A binder to this site on a cyanobacterial GIY-YIG domain-containing protein faces a mixed surface: arginines and lysines lie beside an aspartate and a nonpolar patch of leucine and proline. Covering such a surface displaces water, so buried polar groups need new partners.

Target sequence: MTEDIQSLASLEFIPYIDSEGKLPDFVQGKIGVYAIFDSEKVLQFVGYSRDIYLSLKQHLVRQTQYCYWLKVQTIDKPSRTILESIRSSWIAENGSQPQGNGVDAAKWNDPIDTKTVMTAEETANYEGIFADEIAKDKLLKNVARRVENEIFALLKARGVTEEIRFNPKLKTSGLLDLK

Starting nanobody, numbered sequentially along the chain: EVQLVESGGGLVQAGDSLRLSCTASGRTSSSDVMAWFRQAPGKEREFVSVIFRDIGDTDYADSVRGRFSISADSAKNTVYLQMNSLKPEDTAVYYCAVDKSGAYSSVRYGEVYDHWGQGTQVTVSS

Computed backbone of the complex, before any changes:
């Protein structure tokens, strides 16, 4: 069975964030493939999702500076094979692999690891804790909260009005991811 | 409100196969994320495999990729872990877990799962 694959060229650019600071409503609960472009309309990432809206929200907090334009193709019935076919077709049409699908894949696909951006003071405090997992968890949670606040400032500067909530269960590990 | 029961563990020799089952009862949905984790003695619990039943997508820890296969029977609210080519390193208690929030990108992290089974022992002798 073959699903028609729309080319990137045939699809219209959709703003990632509309004039009210919201993600596109029409992708809520939709299964499909999405292409993310920066402000100069350079392709940065192609992904697929069982709920495009949730994935776009996640990418926004991870790669705020690259999330400016979208192209989307939804499918009605779940099919990993069709999703992978569309994704591969769009990457091939682009003529080169987007950085988000190559060298920067982790930055697009993984939770934010706030240990990688600890200040010198935070690092020294963390390394000074011996055999006290509760104290380490508390320090990592505080680092995650600092980084979370920095992300909220970036989103505000972009005019984002979407409700963004990081999963508190991950903060004790120094990780930020939505839910 | 959700209950998870694992079964299918046992003692086998290296190279053998086992199939684990995890049956969910209570309030369930096809959008629930179901996963297997395992914990060997003296080690941290680690991710094994996850299934997104609504789109049929799956993922695996590198240590089991190609040997283990996760699948689901939605009619029975059951998830299976087919474990082939078992090694002594696979010896662990295997846990089924469910995240009802529909997490997408954090599923390898045990912290996101609110509901866990009691576990089933798998022992692989050399």
């Amino acid at each position: 069975m073959t699903e028609d694959i729309q080319s990137l060229a045939s699809l219209e650019f959709i703003p990632y964030i509309d004039s009210e600071g919201k993600l596109p409503d029409f992708v809520q609960g939709k299964i499909g493939v999405y292409a993310i472009f920066d402000s100069e309309k350079v392709l940065q990432f192609v992904g697929y999702s069982r709920d495009i809206y949730l994935s776009l929200k996640q990418h926004l907090v991870r790669q705020t500076q690259y999330c400016y334009w979208l192209k989307v193709q939804t499918i009605d019935k779940p099919s990993r094979t069709i999703l992978e076919s569309i994704r591969s077709s769009w990457i091939a049409e682009n003529g080169s692999q987007p950085q988000g699908n190559g060298v920067d894949a982790a930055k697009w696909n993984d939770p934010i690891d706030t240990k990688t951006v600890m200040t010198a003071e935070e690092t020294a405090n963390y390394e000074g804790i011996f055999a006290d997992e509760i104290a380490k968890d508390k320090l990592l949670k505080n680092v995650a909260r600092r980084v979370e606040n920095e992300i909220f400032a970036l989103l505000k500067a972009r005019g984002v009005t979407e409700e963004i909530r990081f999963n508190p269960k991950l903060k004790t590990s120094g990780l930020l991811d939505l839910k | 409100e959700v209950q998870l029961v694992e079964s299918g563990g046992g003692l086998v020799q290296a190279g053998d196969s086992l199939r684990l089952s995890c049956t969910a009862s209570g309030r369930t949905s096809s959008s629930d994320v179901m996963a297997w984790f395992r914990q060997a003695p003296g080690k941290e619990r680690e991710f094994v495999s996850v299934i997104f039943r609504d789109i049929g997508d799956t993922d695996y820890a590198d240590s089991v990729r190609g040997r283990f296969s996760i699948s689901a029977d939605s009619a029975k609210n059951t998830v299976y872990l087919q474990m082939n080519s078992l090694k002594p390193e696979d010896t662990a208690v295997y846990y089924c877990a469910v995240d009802k929030s529909g997490a997408y990108s954090s599923v390898r992290y045990g912290e996101v799962y609110d509901h866990w089974g009691q576990g089933t022992q798998v022992t692989v002798s050399s």

None of these nanobodies has been made or assayed, and all structures and binding effects are computed.

At the start, the binder's CDR2 loop rests against target Arg50, Pro78 and Arg80, while CDR3 extends from Arg50 to Asp177 and the nonpolar patch. Each mutant is built on and compared with the best design so far, called the reference.

## Mutant 1

S101N with G102I is predicted to bind far better than the starting design. Binder residue 101 grazes target Lys179 both before and after, while Ile102 loses the glycine's faint contact with target Arg50. Binder Asp54 also stops packing against Arg50. These contacts do not explain the gain. Both mutations carry forward.

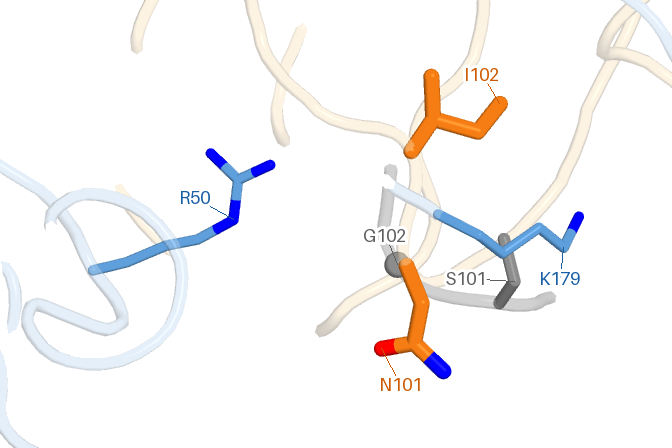
S101N and G102I near target Arg50 and Lys179, with old side chains gray, new ones orange and target residues blue. The close-ups each come from a single predicted structure, whose polar contacts are dashed; the description keeps to bonds found in a majority of the models.

## Mutant 2

I55D with Y104R outperforms the reference in silico. In CDR2, Ile55 only brushes target Arg50, whereas Asp55 forms a salt bridge with it. In CDR3, Tyr104 packs against that arginine, but Arg104 hardly reaches it. The new charge pair plausibly outweighs the lost packing, although neither mutation is tested alone. This mutant becomes the reference.

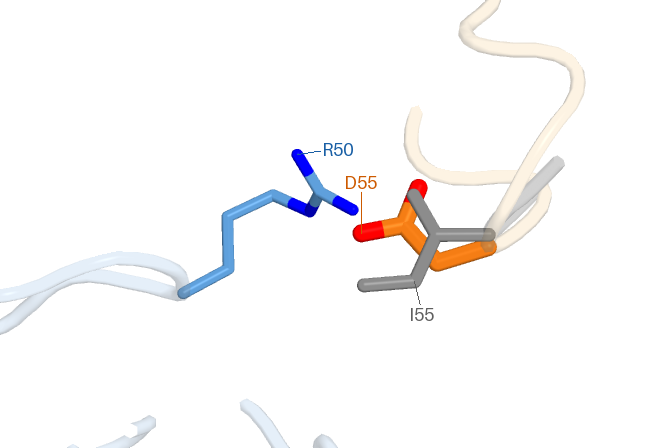
I55D beside target Arg50, with the old binder laid onto the new pose.

## Mutant 3

Y109K with E111S is predicted to bind far more weakly. In the reference CDR3, Tyr109 covers target Pro111, Leu170 and Leu175, and Glu111 hydrogen-bonds to target Ser173. The mutant has no reliable pose, so its contacts are unknown, but a charged lysine probably suits that nonpolar patch poorly.

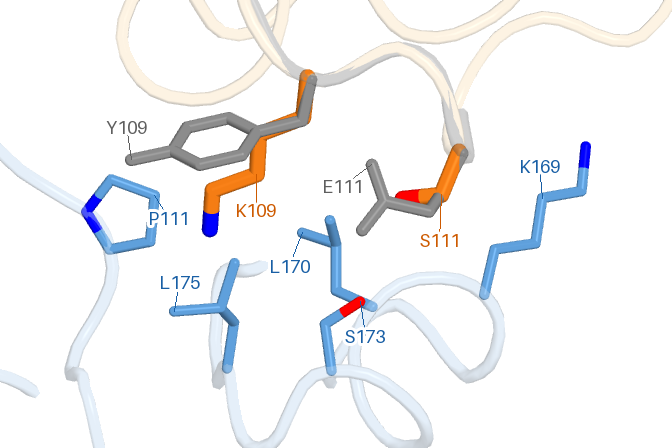
Y109K and E111S overlaid on the reference pose near target Pro111, Leu170 and Ser173.

## Mutant 4

D54N, S105G and S106R together are far inferior by the score. Binder Asp54 has no steady partner, but CDR3 residues Ser105 and Ser106 both hydrogen-bond to target Asp177, and Ser105 also bonds to target Arg62. Removing both hydroxyls may explain why no dependable complex emerges.

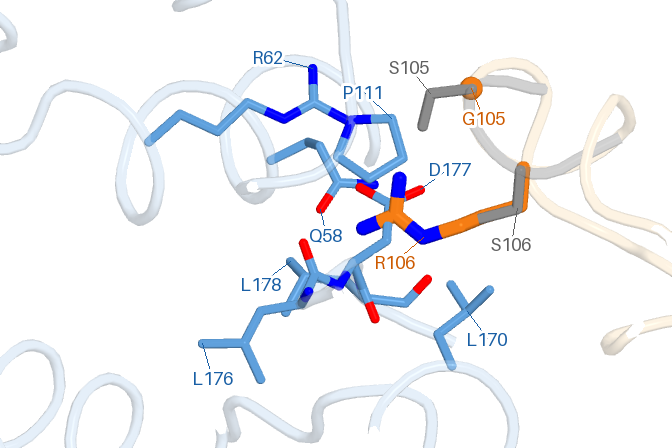
S105G and S106R overlaid on the reference pose near target Arg62 and Asp177.

## Mutant 5

S105E with S106A underperforms greatly in silico, and its placement is uncertain. Alanine cannot keep the hydroxyl bond to target Asp177. Glutamate might pair with target Arg62, but it is longer than serine and would bring negative charge close to Asp177.

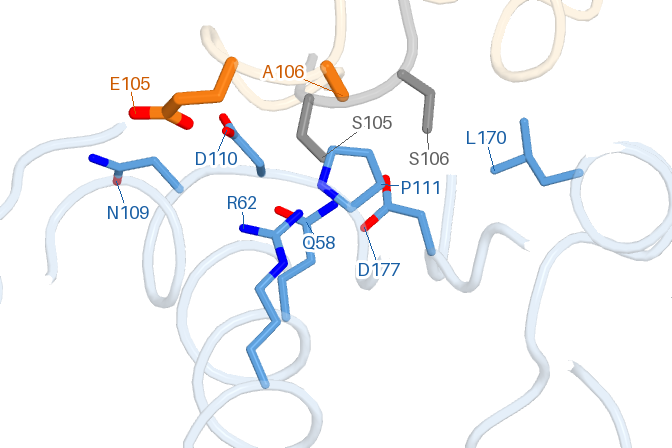
S105E and S106A near target Gln58, Arg62 and Asp177.

## Mutant 6

The combination of S105Q, S106R and Y109T is predicted to bind far worse. Long side chains replace both serines at target Asp177, and a short one replaces the ring on the nonpolar patch. With no trustworthy pose, crowding and lost packing both remain possible causes.

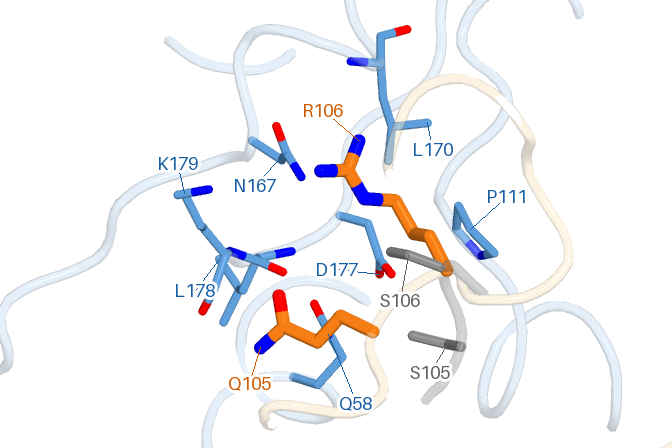
S105Q and S106R overlaid on the reference pose near target Gln58 and Asp177.

## Mutant 7

With R104K, S106D and Y109F, predicted binding is much weaker and the pose is unresolved. Binder Arg104 has little contact to lose, and phenylalanine retains an aromatic ring. Repulsion between binder Asp106 and target Asp177, in place of a hydrogen bond, is a plausible but unisolated cause.

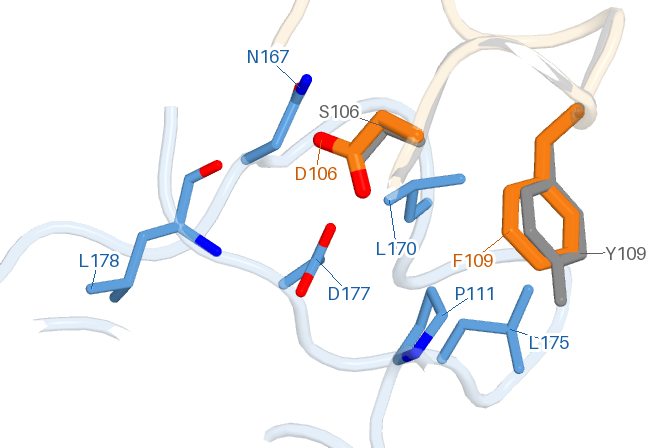
S106D and Y109F overlaid on the reference pose near target Leu170 and Asp177.

## Mutant 8

Y109G with E111D is far inferior by the score and gives no reliable complex. Glycine removes the side chain that covers the target's nonpolar patch, while aspartate may be too short to reach target Ser173.

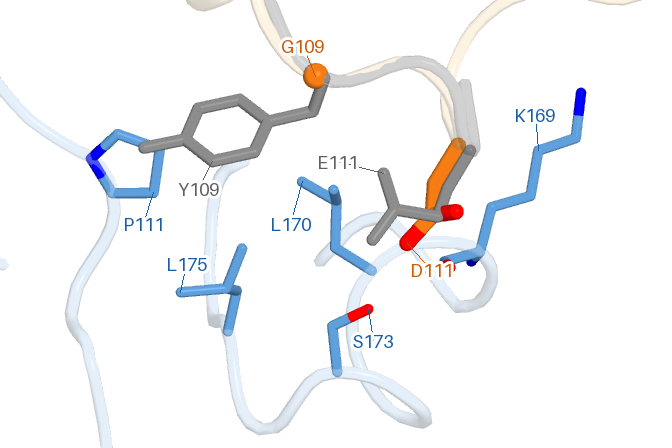
Y109G and E111D overlaid on the reference pose near target Pro111, Leu170 and Ser173.

## Mutant 9

R104S with E111A is predicted to bind worse. Binder residue 104 stays in marginal contact with target Arg50. Ala111 gives up the hydrogen bond to target Ser173 and merely skims target Lys169. That bond appears useful, although the pose survives without it.

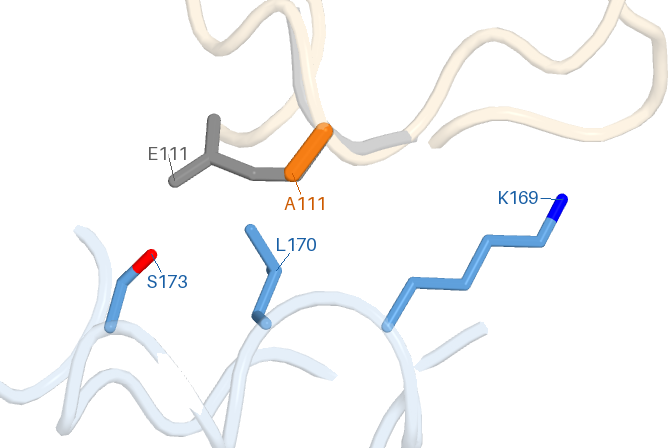
E111A near target Lys169, Leu170 and Ser173.

## Mutant 10

D99F, Y109I and D114S together underperform by a wide margin in silico. In the reference CDR3, Asp114 forms a salt bridge with target Lys169, which Asp99 lightly touches. The mutant cannot be placed with confidence, perhaps because it loses both acids as well as the flat Tyr109 ring.

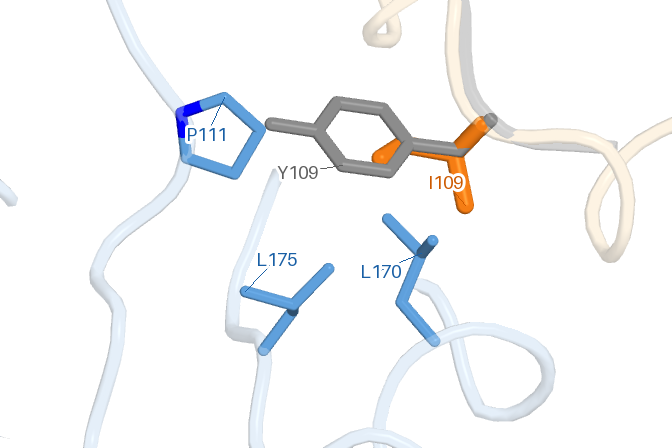
Y109I overlaid on the reference pose near target Pro111, Leu170 and Leu175.

## Mutant 11

The mutant carrying D54T, D55P and S106N is predicted to bind far more weakly and has no settled pose. Proline cannot preserve the salt bridge from binder Asp55 to target Arg50. Asparagine can donate hydrogen bonds, but may not fit where serine meets target Asp177.

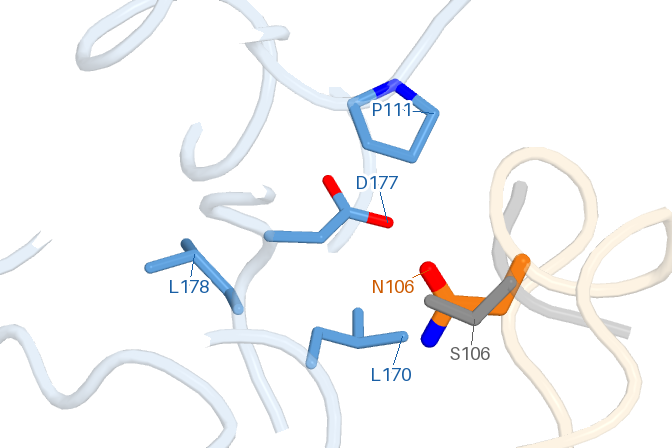
S106N near target Asp177 and Leu178.

## Mutant 12

A103T, E111L and D114W together are far inferior by the score. Binder Ala103 lightly touches target Gln58, Asp177 and Leu178, while the other two mutations remove the partners of target Ser173 and Lys169. That double loss may matter, but the new contacts cannot be established.

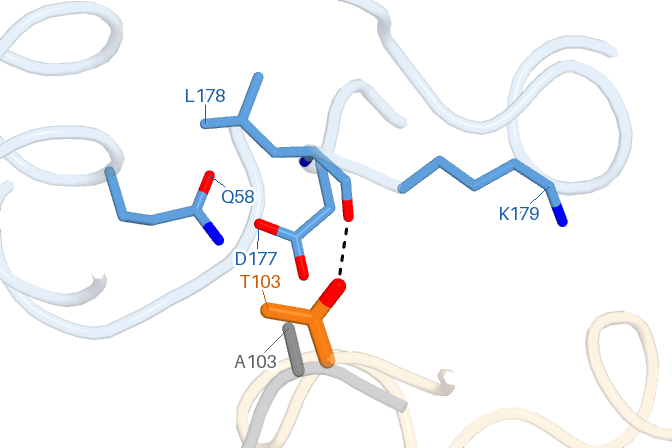
A103T near target Gln58, Asp177 and Leu178.

## Mutant 13

D54W, A103R and E111L are together predicted to bind worse. Reaching beyond the alanine, binder Arg103 hydrogen-bonds to the backbone of target Leu54 and Lys179 and packs against both and Leu178. Binder residue 54 remains unengaged, and Leu111 trades the bond to target Ser173 for glancing contacts. The added interactions apparently fail to cover the costs.

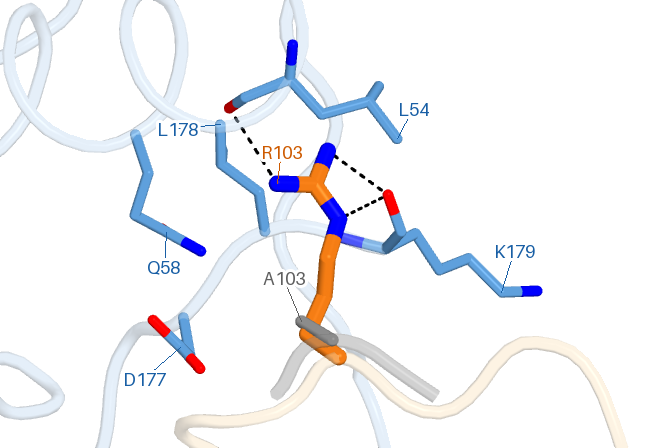
A103R near target Leu54, Leu178 and Lys179.

## Mutant 14

D99G, N101Q and G110P are together predicted to bind more tightly. Binder Asn101 has no steady contact, whereas Gln101, one methylene longer, hydrogen-bonds to target Lys179 and packs against it. Gly99 loses a faint contact with target Lys169, and binder Asp57 loses its salt bridge to target Arg80. Pro110, like the glycine it replaces, has no stable target partner, though it may stiffen CDR3. The glutamine's reach is an attractive explanation, but the effects are not separated. All three mutations enter the reference.

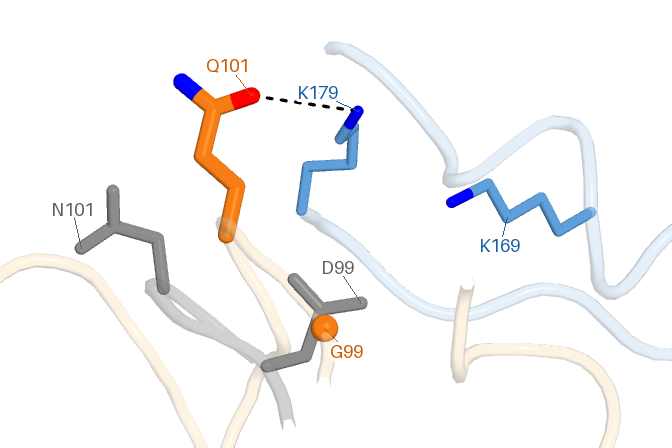
N101Q and D99G near target Lys169 and Lys179.

## Mutant 15

S106R with Y109W greatly underperforms the new reference in silico. Arginine could in principle pair with target Asp177, and tryptophan could cover the nonpolar patch, yet no credible pose results. Either may be too bulky for the space that serine and tyrosine occupy.

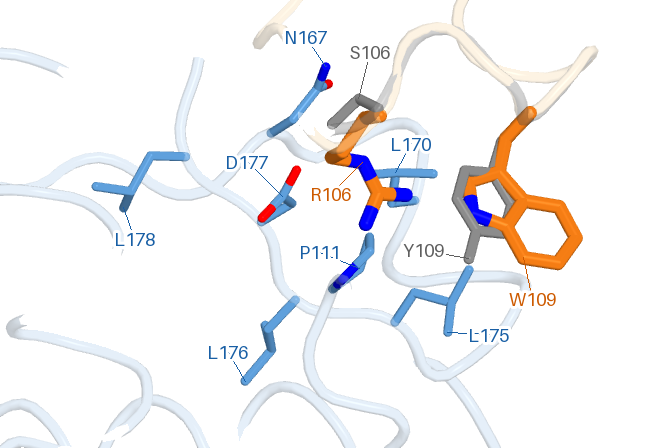
S106R and Y109W overlaid on the reference pose near target Pro111, Leu170 and Asp177.

## Mutant 16

With Q101D, A103P and E111Q, the nanobody is predicted to bind far worse. Despite its complementary charge, binder Asp101 loses the glutamine's hold on target Lys179, against which Pro103 now packs. Binder Gln111 keeps the bond to target Ser173 and adds packing with Leu170, and binder Asp57 regains its salt bridge to target Arg80. The lost Lys179 bond, or strain from proline, may outweigh these gains.

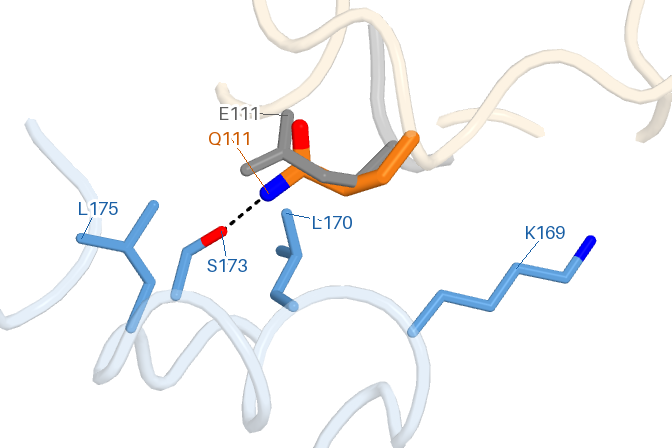
E111Q near target Leu170 and Ser173.

## Mutant 17

S105P with Y109N is far inferior by the score and lacks a dependable pose. In this reference, binder Ser105 bonds to target Gln58, Arg62 and Asp177, a network that proline cannot reproduce. The small, polar asparagine is also an unlikely substitute for tyrosine on the nonpolar patch.

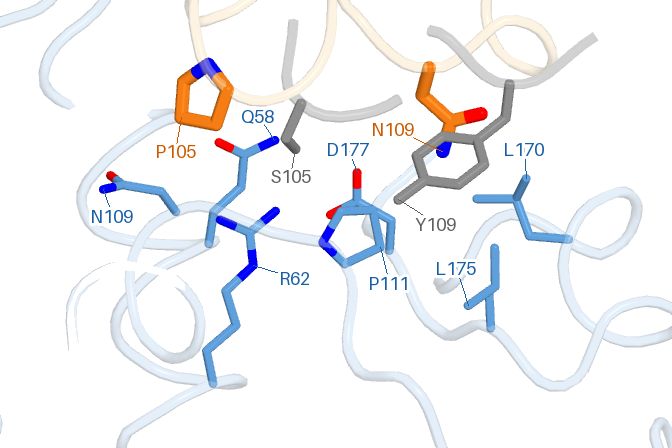
S105P and Y109N near target Arg62, Leu170 and Asp177.

## Mutant 18

S106R with Y109F is predicted to bind far more weakly, and its position is again uncertain. Phenylalanine keeps a ring for the nonpolar patch, so suspicion falls on replacing the serine at target Asp177, although the tyrosine hydroxyl may matter too.

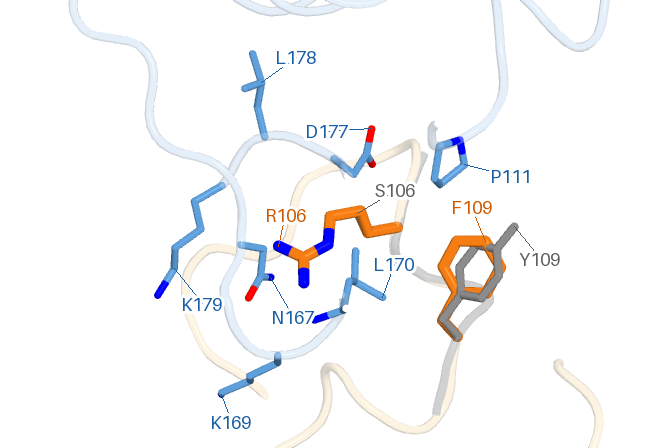
S106R and Y109F overlaid on the reference pose near target Pro111, Leu170 and Asp177.

## What the predictions favor

The best design is mutant 14, which is predicted to bind far better than the start and differs from it by I55D, D99G, S101Q, G102I, Y104R and G110P.

Final sequence: EVQLVESGGGLVQAGDSLRLSCTASGRTSSSDVMAWFRQAPGKEREFVSVIFRDDGDTDYADSVRGRFSISADSAKNTVYLQMNSLKPEDTAVYYCAVGKQIARSSVRYPEVYDHWGQGTQVTVSS

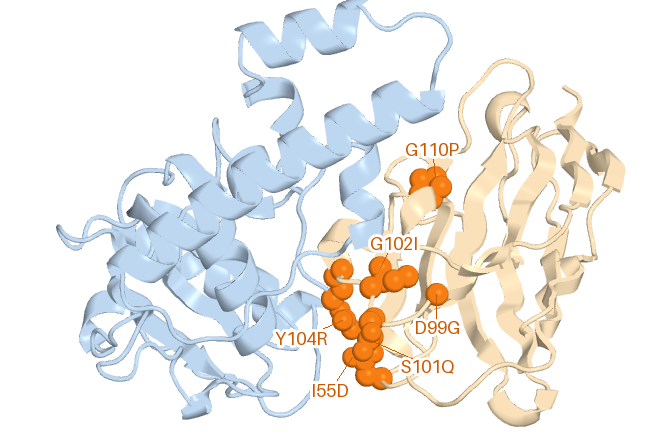
The final complex, with the target pale blue, the binder pale orange and side chains that differ from the start as orange spheres.

The predictions favor small hydroxyl side chains at binder positions 105 and 106, facing target Asp177, and tyrosine at 109, over target Pro111, Leu170 and Leu175. Every mutant altering any of these loses a reliable pose, although each carries more than one mutation.

Around this core, the favored binder offers acids to target cations: Asp55 and Asp57 to Arg50, and Asp114 to Lys169. Longer polar side chains, Gln101 and Glu111, reach target Lys179 and Ser173 respectively, and binder Val112 adds packing against Leu170. Framework Arg65 remains near target Arg80, a possible repulsion that no mutant examines.

The predictions argue against bulk or charge at the two serines, against removing the ring at 109, and against nonpolar replacements at 111. They favor adding polar partners at the edge of the site while leaving the serine pair and the tyrosine intact.